# Side-chain swaps in a minibinder against a pentapeptide repeat protein

The target is a pentapeptide repeat-containing protein from Bacteroidales.

Target sequence: MDNLTFDKYTFATDELSGKEFSECTFSNCNFSGMRLSGSVFMECRFENCNLSLCQVVGTGFQQVHFSDCKLSGVDFTASRDFLFSVQFSRCVIEYALFSRKKMKKSHFSDCRICECDFADCDLTEAVFSHCDLSRTAFYHTKLSKADMRTAFNFHIDPEENDLRQALFSPEGAIALLQKYKLVIG

Starting minibinder: MKTAKEKIEEYKEELKKAGPEPLKRFEKIFKKYEDEIKELFKRGKVDDEIIVNFIDILIKLLLRR

Here is the predicted structure of the unmutated complex.
Amino acid sequence: MDNLTFDKYTFATDELSGKEFSECTFSNCNFSGMRLSGSVFMECRFENCNLSLCQVVGTGFQQVHFSDCKLSGVDFTASRDFLFSVQFSRCVIEYALFSRKKMKKSHFSDCRICECDFADCDLTEAVFSHCDLSRTAFYHTKLSKADMRTAFNFHIDPEENDLRQALFSPEGAIALLQKYKLVIG
Amino acid sequence: MKTAKEKIEEYKEELKKAGPEPLKRFEKIFKKYEDEIKELFKRGKVDDEIIVNFIDILIKLLLRR
Repeated sequence: MDNLTFDKYTFATDELSGKEFSECTFSNCNFSGMRLSGSVFMECRFENCNLSLCQVVGTGFQQVHFSDCKLSGVDFTASRDFLFSVQFSRCVIEYALFSRKKMKKSHFSDCRICECDFADCDLTEAVFSHCDLSRTAFYHTKLSKADMRTAFNFHIDPEENDLRQALFSPEGAIALLQKYKLVIG
Repeated sequence: MKTAKEKIEEYKEELKKAGPEPLKRFEKIFKKYEDEIKELFKRGKVDDEIIVNFIDILIKLLLRR
């Protein structure tokens, strides 16, 4: 399916499984609990959609942009690695797994990214602009040259992550030392 | 294929081995999504696979270092 717009469209539970979408826009759609297994989204946009609890086993996300979406309880580690590319704007992303994904230069802007897992991810040159990262795990994560200057509530151990040339605000740089229980005055 | 109930009981024992905090957090998160899960039941979209998938995600997060 190419260059289509689905606005407030209601899909049957398996309607999207195994289908390919190119340059499609999904607006105001409720995908919660849907099975997207084997679907491929190429250059697609999801706008004001609920994708919480959807299953993405073997799902392809190739140059996909989510804006104003809710993506709670999504296991992206089950998605295809081939050309994996996702961008998020004004999204709520909770309880999501991104472990081991290649996400160089990924852009998260104005997102709540809470209680997620980025362990072993390649986030080289990624941008977290005005993002809440409360309780999100970073472990053996490549964050070199990542822009974290406006990210907040993160807990990142600099001894366990690659932070070479990453950008932090002064307050953010101090937050990297929380494990040492410093008294700062 | 295990039911959601069977999967929950299986993981409760695993969570207890990790201490009281992981089990407590599991129950809190599940309660947070209770209404969304109920709506899926009402629409006839719920099968145990959706619930089991969500449980598997929570277990991975709660037992992570």

Every structure and outcome below comes from computation, so the effects are plausible predictions that have not been checked by measurement.

## I57W and L61N

In the binder's third helix, I57 rests on target G73, V74, D75 and L97, and L61 on target Y95, L97 and C116. The design scores far below the starting sequence, which remains the incumbent. No reliable bound arrangement emerges. Tryptophan may be too bulky and asparagine too polar for this largely nonpolar patch, though either swap alone could be responsible.

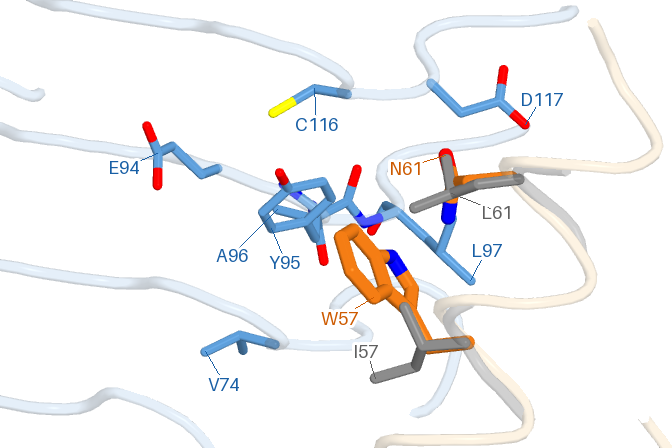
I57W and L61N laid onto the earlier design's pose near target V74, Y95 and L97, with old side chains gray, new ones orange and target residues blue. Throughout, dashed lines are the polar contacts of just the one model drawn; the text counts only contacts that most of the models share.

## I29F and N53Q

Binder I29, in the second helix, lies against target Y95, while binder N53, in the third, only grazes target C54 and Q55. The pair is predicted to be severely damaging. The model cannot place this binder with confidence, so no contacts explain the result. Both swaps enlarge a side chain, making crowding one possibility.

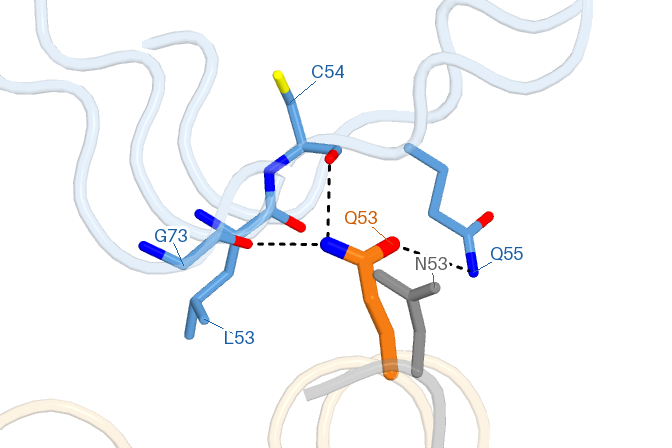
N53Q beside target L53, C54 and Q55.

## V46N, D47V and L61I

Binder V46, in the loop before the third helix, has no lasting target contact. D47 forms a salt bridge with target R35, and L61 touches target Y95, L97 and C116.

This design scores above the incumbent and replaces it, carrying all three swaps forward. Neither N46 nor V47 holds a steady contact, so that salt bridge appears dispensable. I61 keeps target Y95 and L97 and trades C116 for E115. Elsewhere, binder K45 gains a hydrogen bond to target T13, and binder I50 and F54 reach target L53 and Y95, respectively. The helix may sit more snugly, but no single swap can take the credit.

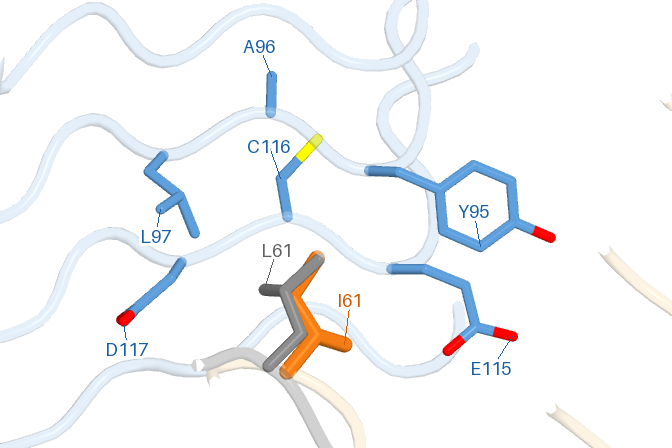
L61I among target Y95, L97, E115 and C116.

## E49F and I61L

Binder E49, early in the third helix, pairs with target R35 and leans on Q55. Binder I61 touches target Y95, L97 and E115. Together these swaps are expected to hurt. F49 lies against R35 and Q55 without a salt bridge, L61 keeps only Y95 and L97, and binder F54 loses target Y95. A nonpolar ring may suit the polar R35 and Q55 poorly, or the return to leucine may undo part of the previous gain.

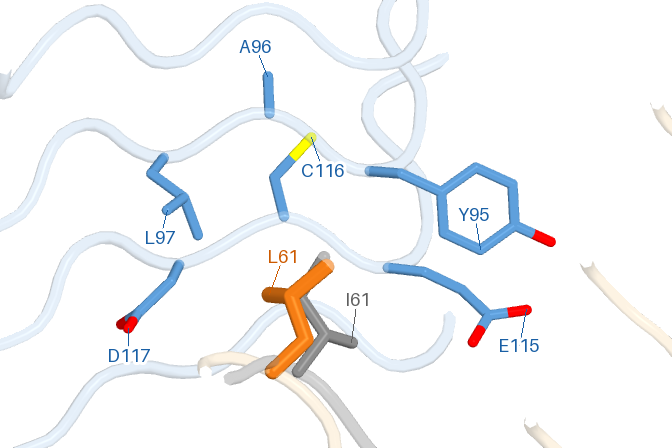
I61L near target Y95, L97 and E115.

## K45L and I50V

From the binder's loop, K45 hydrogen-bonds to target T13 and the backbone of F11. Binder I50, in the third helix, covers target G33 and L53.

The combination is predicted to be advantageous, and it becomes the incumbent. L45 settles against target T13, G33 and M34, while the smaller V50 retains both of isoleucine's partners. Binder R43 gains hydrogen bonds to the target backbone at N30 and S32, and binder R64 gains one at C116. Binder N53 loses its bond to target Q55, and binder F54 leaves target Y95. Leucine's nonpolar packing and the new backbone bonds plausibly outweigh those losses, though the two swaps are not separated.

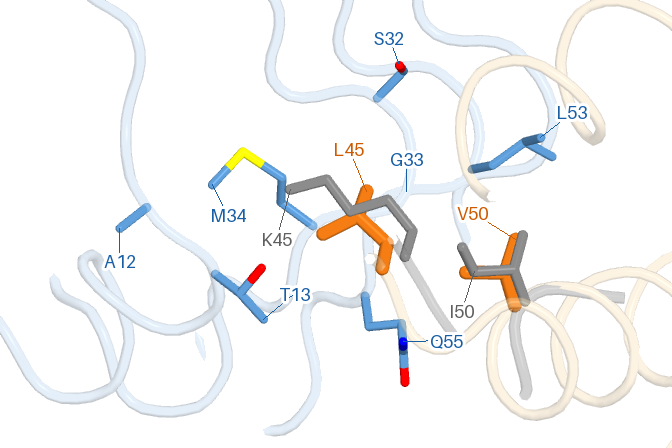
K45L and I50V near target T13, G33, M34 and L53.

## E36D and E49K

Binder E36, in the second helix, forms a salt bridge with target K70 and a hydrogen bond with N50. Binder E49 pairs with target R35 and both touches and hydrogen-bonds to Q55.

The swaps are predicted to be tolerated, scoring about level with the incumbent, which stays. D36 keeps only the K70 bridge, and K49 keeps only the packing on Q55. Binder N53 regains its bond to target Q55, while binder R43 loses target N30. Even a charge reversal is accommodated here, suggesting that the R35 bridge is not essential.

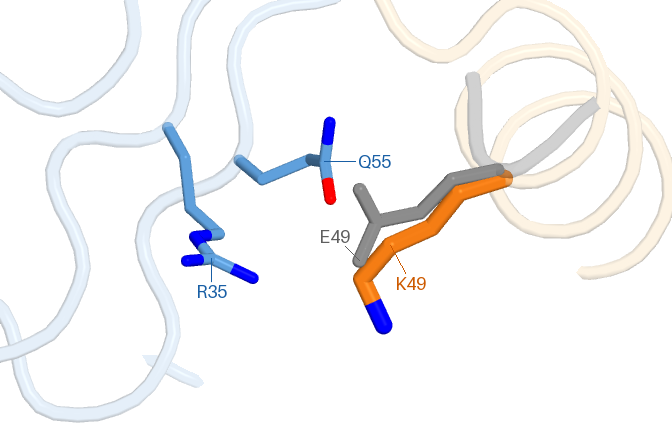
E49K beside target R35 and Q55.

## R25Q, E49F and I57V

Binder R25, in the second helix, pairs with target E115 but also sits near the like-charged R135. E49 engages target R35 and Q55, and I57 spans target G73, V74, D75 and L97. The resulting design scores below the incumbent. Q25 makes no lasting contact, F49 again offers packing alone, and V57 reaches only L97. Valine seems too short to fill this site, although the lost polar interactions may also contribute.

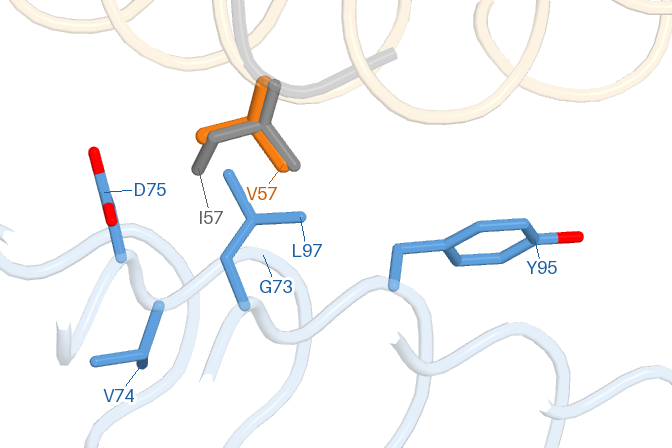
I57V near target G73, V74, D75 and L97.

## R25H, E49I and F54V

These swaps replace binder R25 and E49, the partners of target E115 and R35, along with third-helix F54, which covers target L53 and G73. They are expected to hurt badly.

All three new side chains only brush the target. Binder Y33 also loses its hydrogen bonds to target S72 and E94, and binder E36 its bond to target N50. New contacts from binder Y33 to target L53 and binder R64 to target D117 do not compensate. Removing the large F54 ring may leave a hollow that unsettles its neighbors.

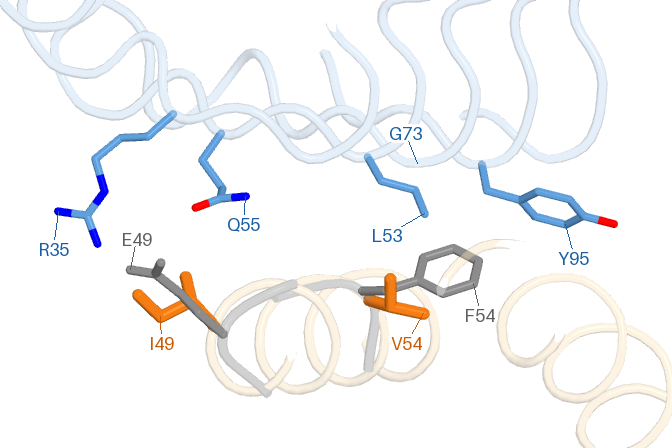
E49I and F54V near target R35, L53, Q55 and G73.

## I29T and R64Q

Binder I29 rests on target Y95. R64, in the binder's tail, hydrogen-bonds to the target backbone at C116 and R135 and lies against A137. The design is predicted to be damaging relative to the incumbent. T29 still touches Y95 and adds a hydrogen bond, but Q64 merely skims target D117. Losing arginine's reach and its several hydrogen-bond donors is a plausible cause, though threonine also offers less nonpolar surface than isoleucine.

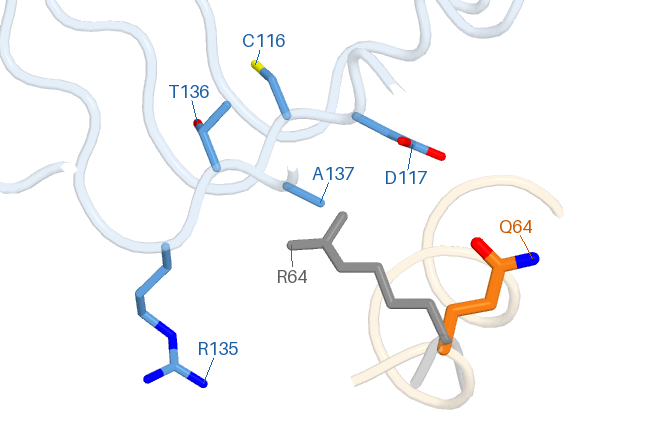
R64Q near target C116, D117, R135 and A137.

## E36Y and L45S

Binder E36 engages target N50 and K70, while binder L45 covers target T13, G33 and M34. Making both swaps is expected to hurt. Y36 exchanges the polar interactions for packing on target L53, and S45 has no steady partner. Serine is probably too small to replace leucine, and tyrosine lacks the charge that both glutamate and aspartate offer K70.

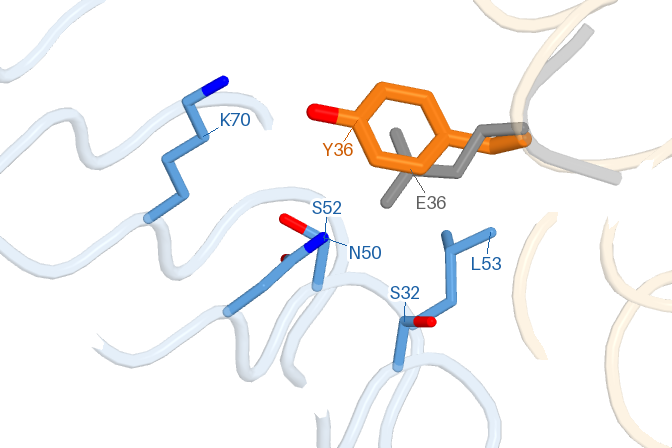
E36Y near target N50, L53 and K70.

## K32R and L58E

Second-helix K32 of the binder forms a salt bridge with target E94, close to R112, and third-helix L58 lies on target Y95. This design scores far below the incumbent. R32 preserves the bridge and adds a hydrogen bond to Y95, whereas E58 hardly reaches that tyrosine. Binder R64 also loses its bond to target C116. Glutamate is the likelier culprit, since it puts a charge where leucine shielded an aromatic ring.

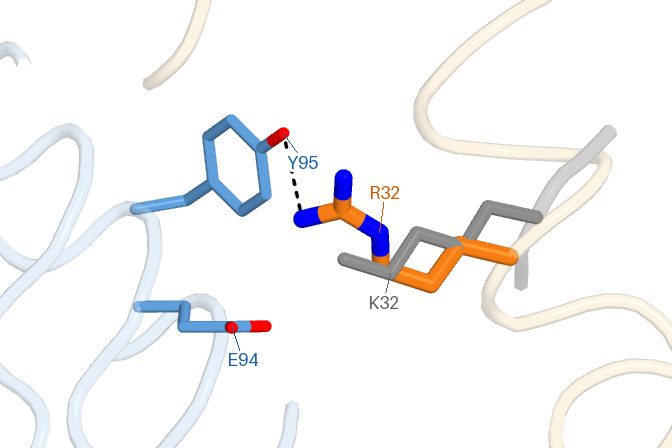
K32R beside target E94 and Y95.

## I29L, L40V and E49D

Binder I29 touches target Y95, second-helix L40 covers target S32 and G33, and E49 engages target R35 and Q55. Although each swap is chemically conservative, the set is predicted to be strongly damaging. L29 stays on Y95, but V40 scarcely meets its two partners, and D49 keeps R35 while losing Q55. Shortening two side chains likely costs reach that similar chemistry cannot replace.

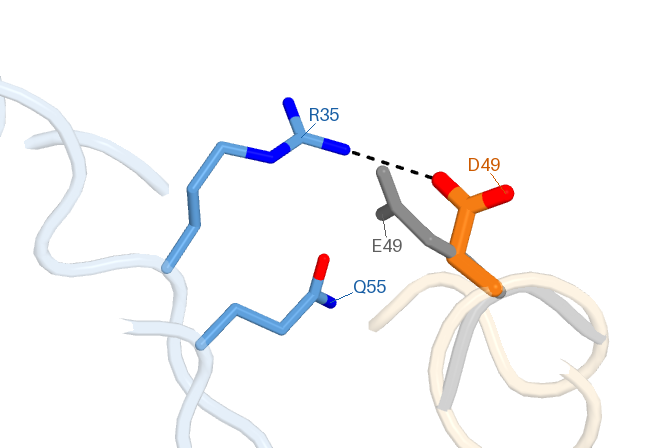
E49D beside target R35 and Q55.

## L45K and V50L

Binder L45 sits on target T13, G33 and M34, and binder V50 on target G33 and L53. With these swaps, the design falls well below the incumbent's score. The restored K45 only grazes the target, L50 keeps G33 but loses L53, and binder R43 loses target N30. Valine and isoleucine, both branched next to the backbone, reach L53 from position 50, so leucine's shape may fit less well. Lysine also gives up the packing at 45.

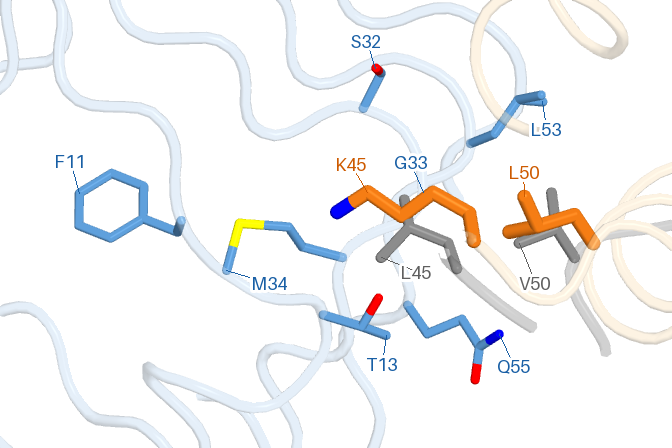
L45K and V50L near target T13, G33, M34 and L53.

## L45Y and I57K

Here the swaps replace binder L45, on target T13, G33 and M34, and binder I57, on target G73, V74, D75 and L97. They are expected to hurt substantially.

Y45 retains leucine's partners, while K57 touches only D75 and L97, without forming a salt bridge. Binder R43 loses its hydrogen bonds to target N30 and S32, though binder E36 gains one to S32. Lysine may be costly to bury, and the bulkier tyrosine may displace nearby R43.

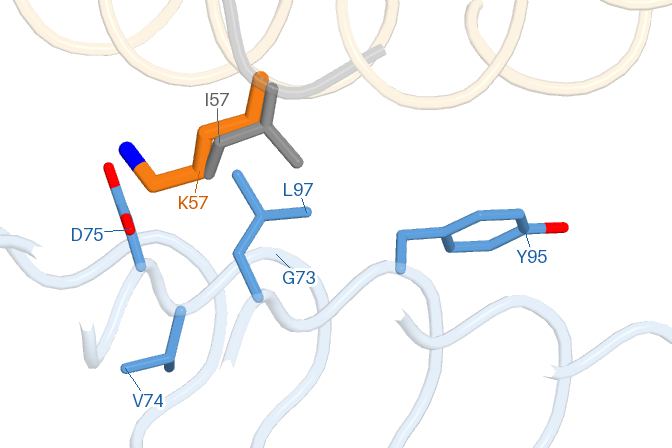
I57K near target G73, V74, D75 and L97.

## Y33W and V50I

Binder Y33, in the second helix, hydrogen-bonds to target S72 and E94 and lies against S72 and Y95. Binder V50 touches target G33 and L53.

The design scores below the incumbent. W33 spreads across target S52, L53, S72 and Y95 but makes neither hydrogen bond, while I50 keeps valine's partners. Binder R64 loses target C116, and binder N53 regains target Q55. Extra aromatic surface apparently cannot replace the tyrosine hydroxyl, although the return to isoleucine may share the blame.

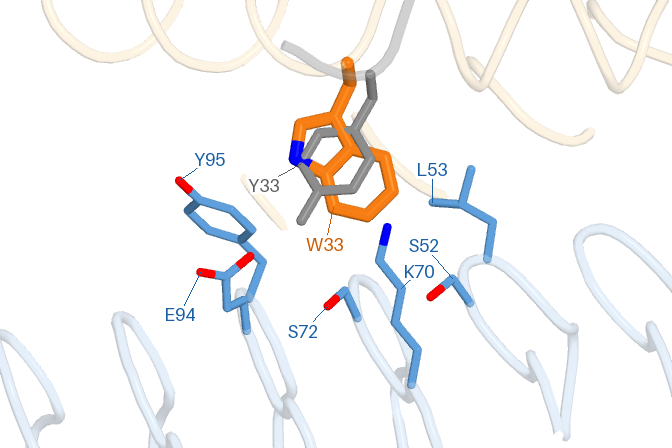
Y33W among target S52, L53, S72, E94 and Y95.

## E36G, R43Q and R64L

Binder E36 engages target N50 and K70. R43, ending the second helix, hydrogen-bonds to target N30 and S32, and R64 to the target backbone at C116 and R135. Replacing all three is predicted to be damaging. G36 has no steady contact, Q43 just brushes N30, and L64 just brushes target D117. Binder N53 regains target Q55, which probably cannot offset so many lost polar interactions.

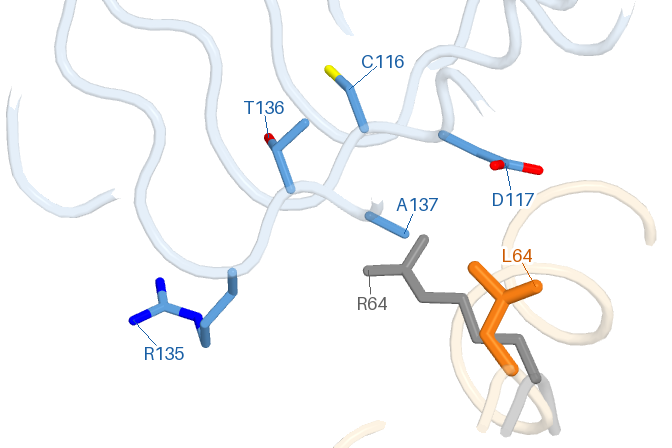
R64L near target C116, D117, R135 and A137.

## E49D, I57E and I61V

Along the binder's third helix, E49 meets target R35 and Q55, I57 covers target G73, V74, D75 and L97, and I61 rests on target Y95 and L97. The design scores far below the incumbent and yields no trustworthy bound structure. Glutamate at 57 would put a negative charge in a largely nonpolar site beside D75, a plausible cause, though the two shortened side chains may matter too.

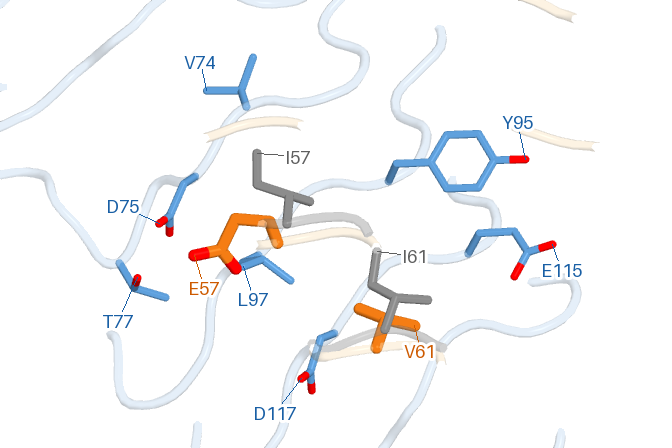
I57E and I61V laid onto the earlier design's pose near target V74, D75, Y95 and L97.

## The best design

The best design carries K45L, V46N, D47V, I50V and L61I. It scores far above the start, and its interface is predicted with confidence.

Final minibinder: MKTAKEKIEEYKEELKKAGPEPLKRFEKIFKKYEDEIKELFKRGLNVDEVIVNFIDILIKILLRR

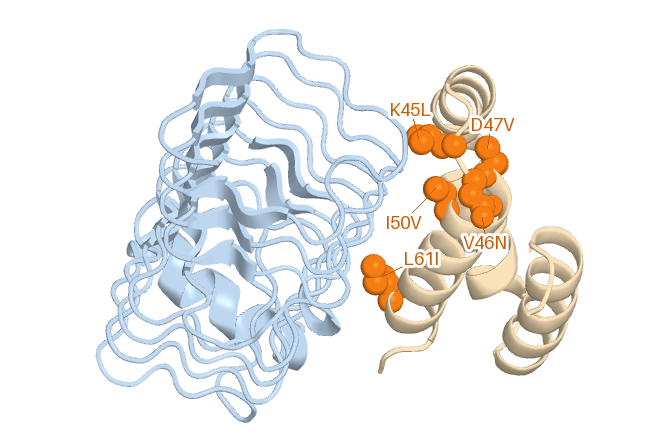
The whole final complex, with the target pale blue, the binder pale orange and side chains that differ from the start as orange spheres.

## What this target wants

Because the swaps come in groups, each preference is an inference. The predictions favor closely fitted nonpolar side chains: binder I29, L58 and I61 around target Y95, I57 across target G73 to D75 and L97, and F54 and V50 against target L53. Binder L40 and L45 extend this packing around target G33. Position 57 appears demanding, since designs with a larger, smaller or charged residue there all score lower.

Around that core, the predictions favor binder Y33 for its hydrogen bonds to target S72 and E94, and arginines at binder 43 and 64 to reach the target backbone. Binder R25, K32, E36 and K60 supply opposite charges for target E115, E94, K70 and D75, respectively. Binder position 49 seems to want a long polar side chain near target Q55, with either charge tolerated, while the salt bridge from binder 47 appears expendable.

The predictions argue against putting charges into the nonpolar core, shortening side chains that must reach the target, and trading well-placed hydrogen bonds for bulk.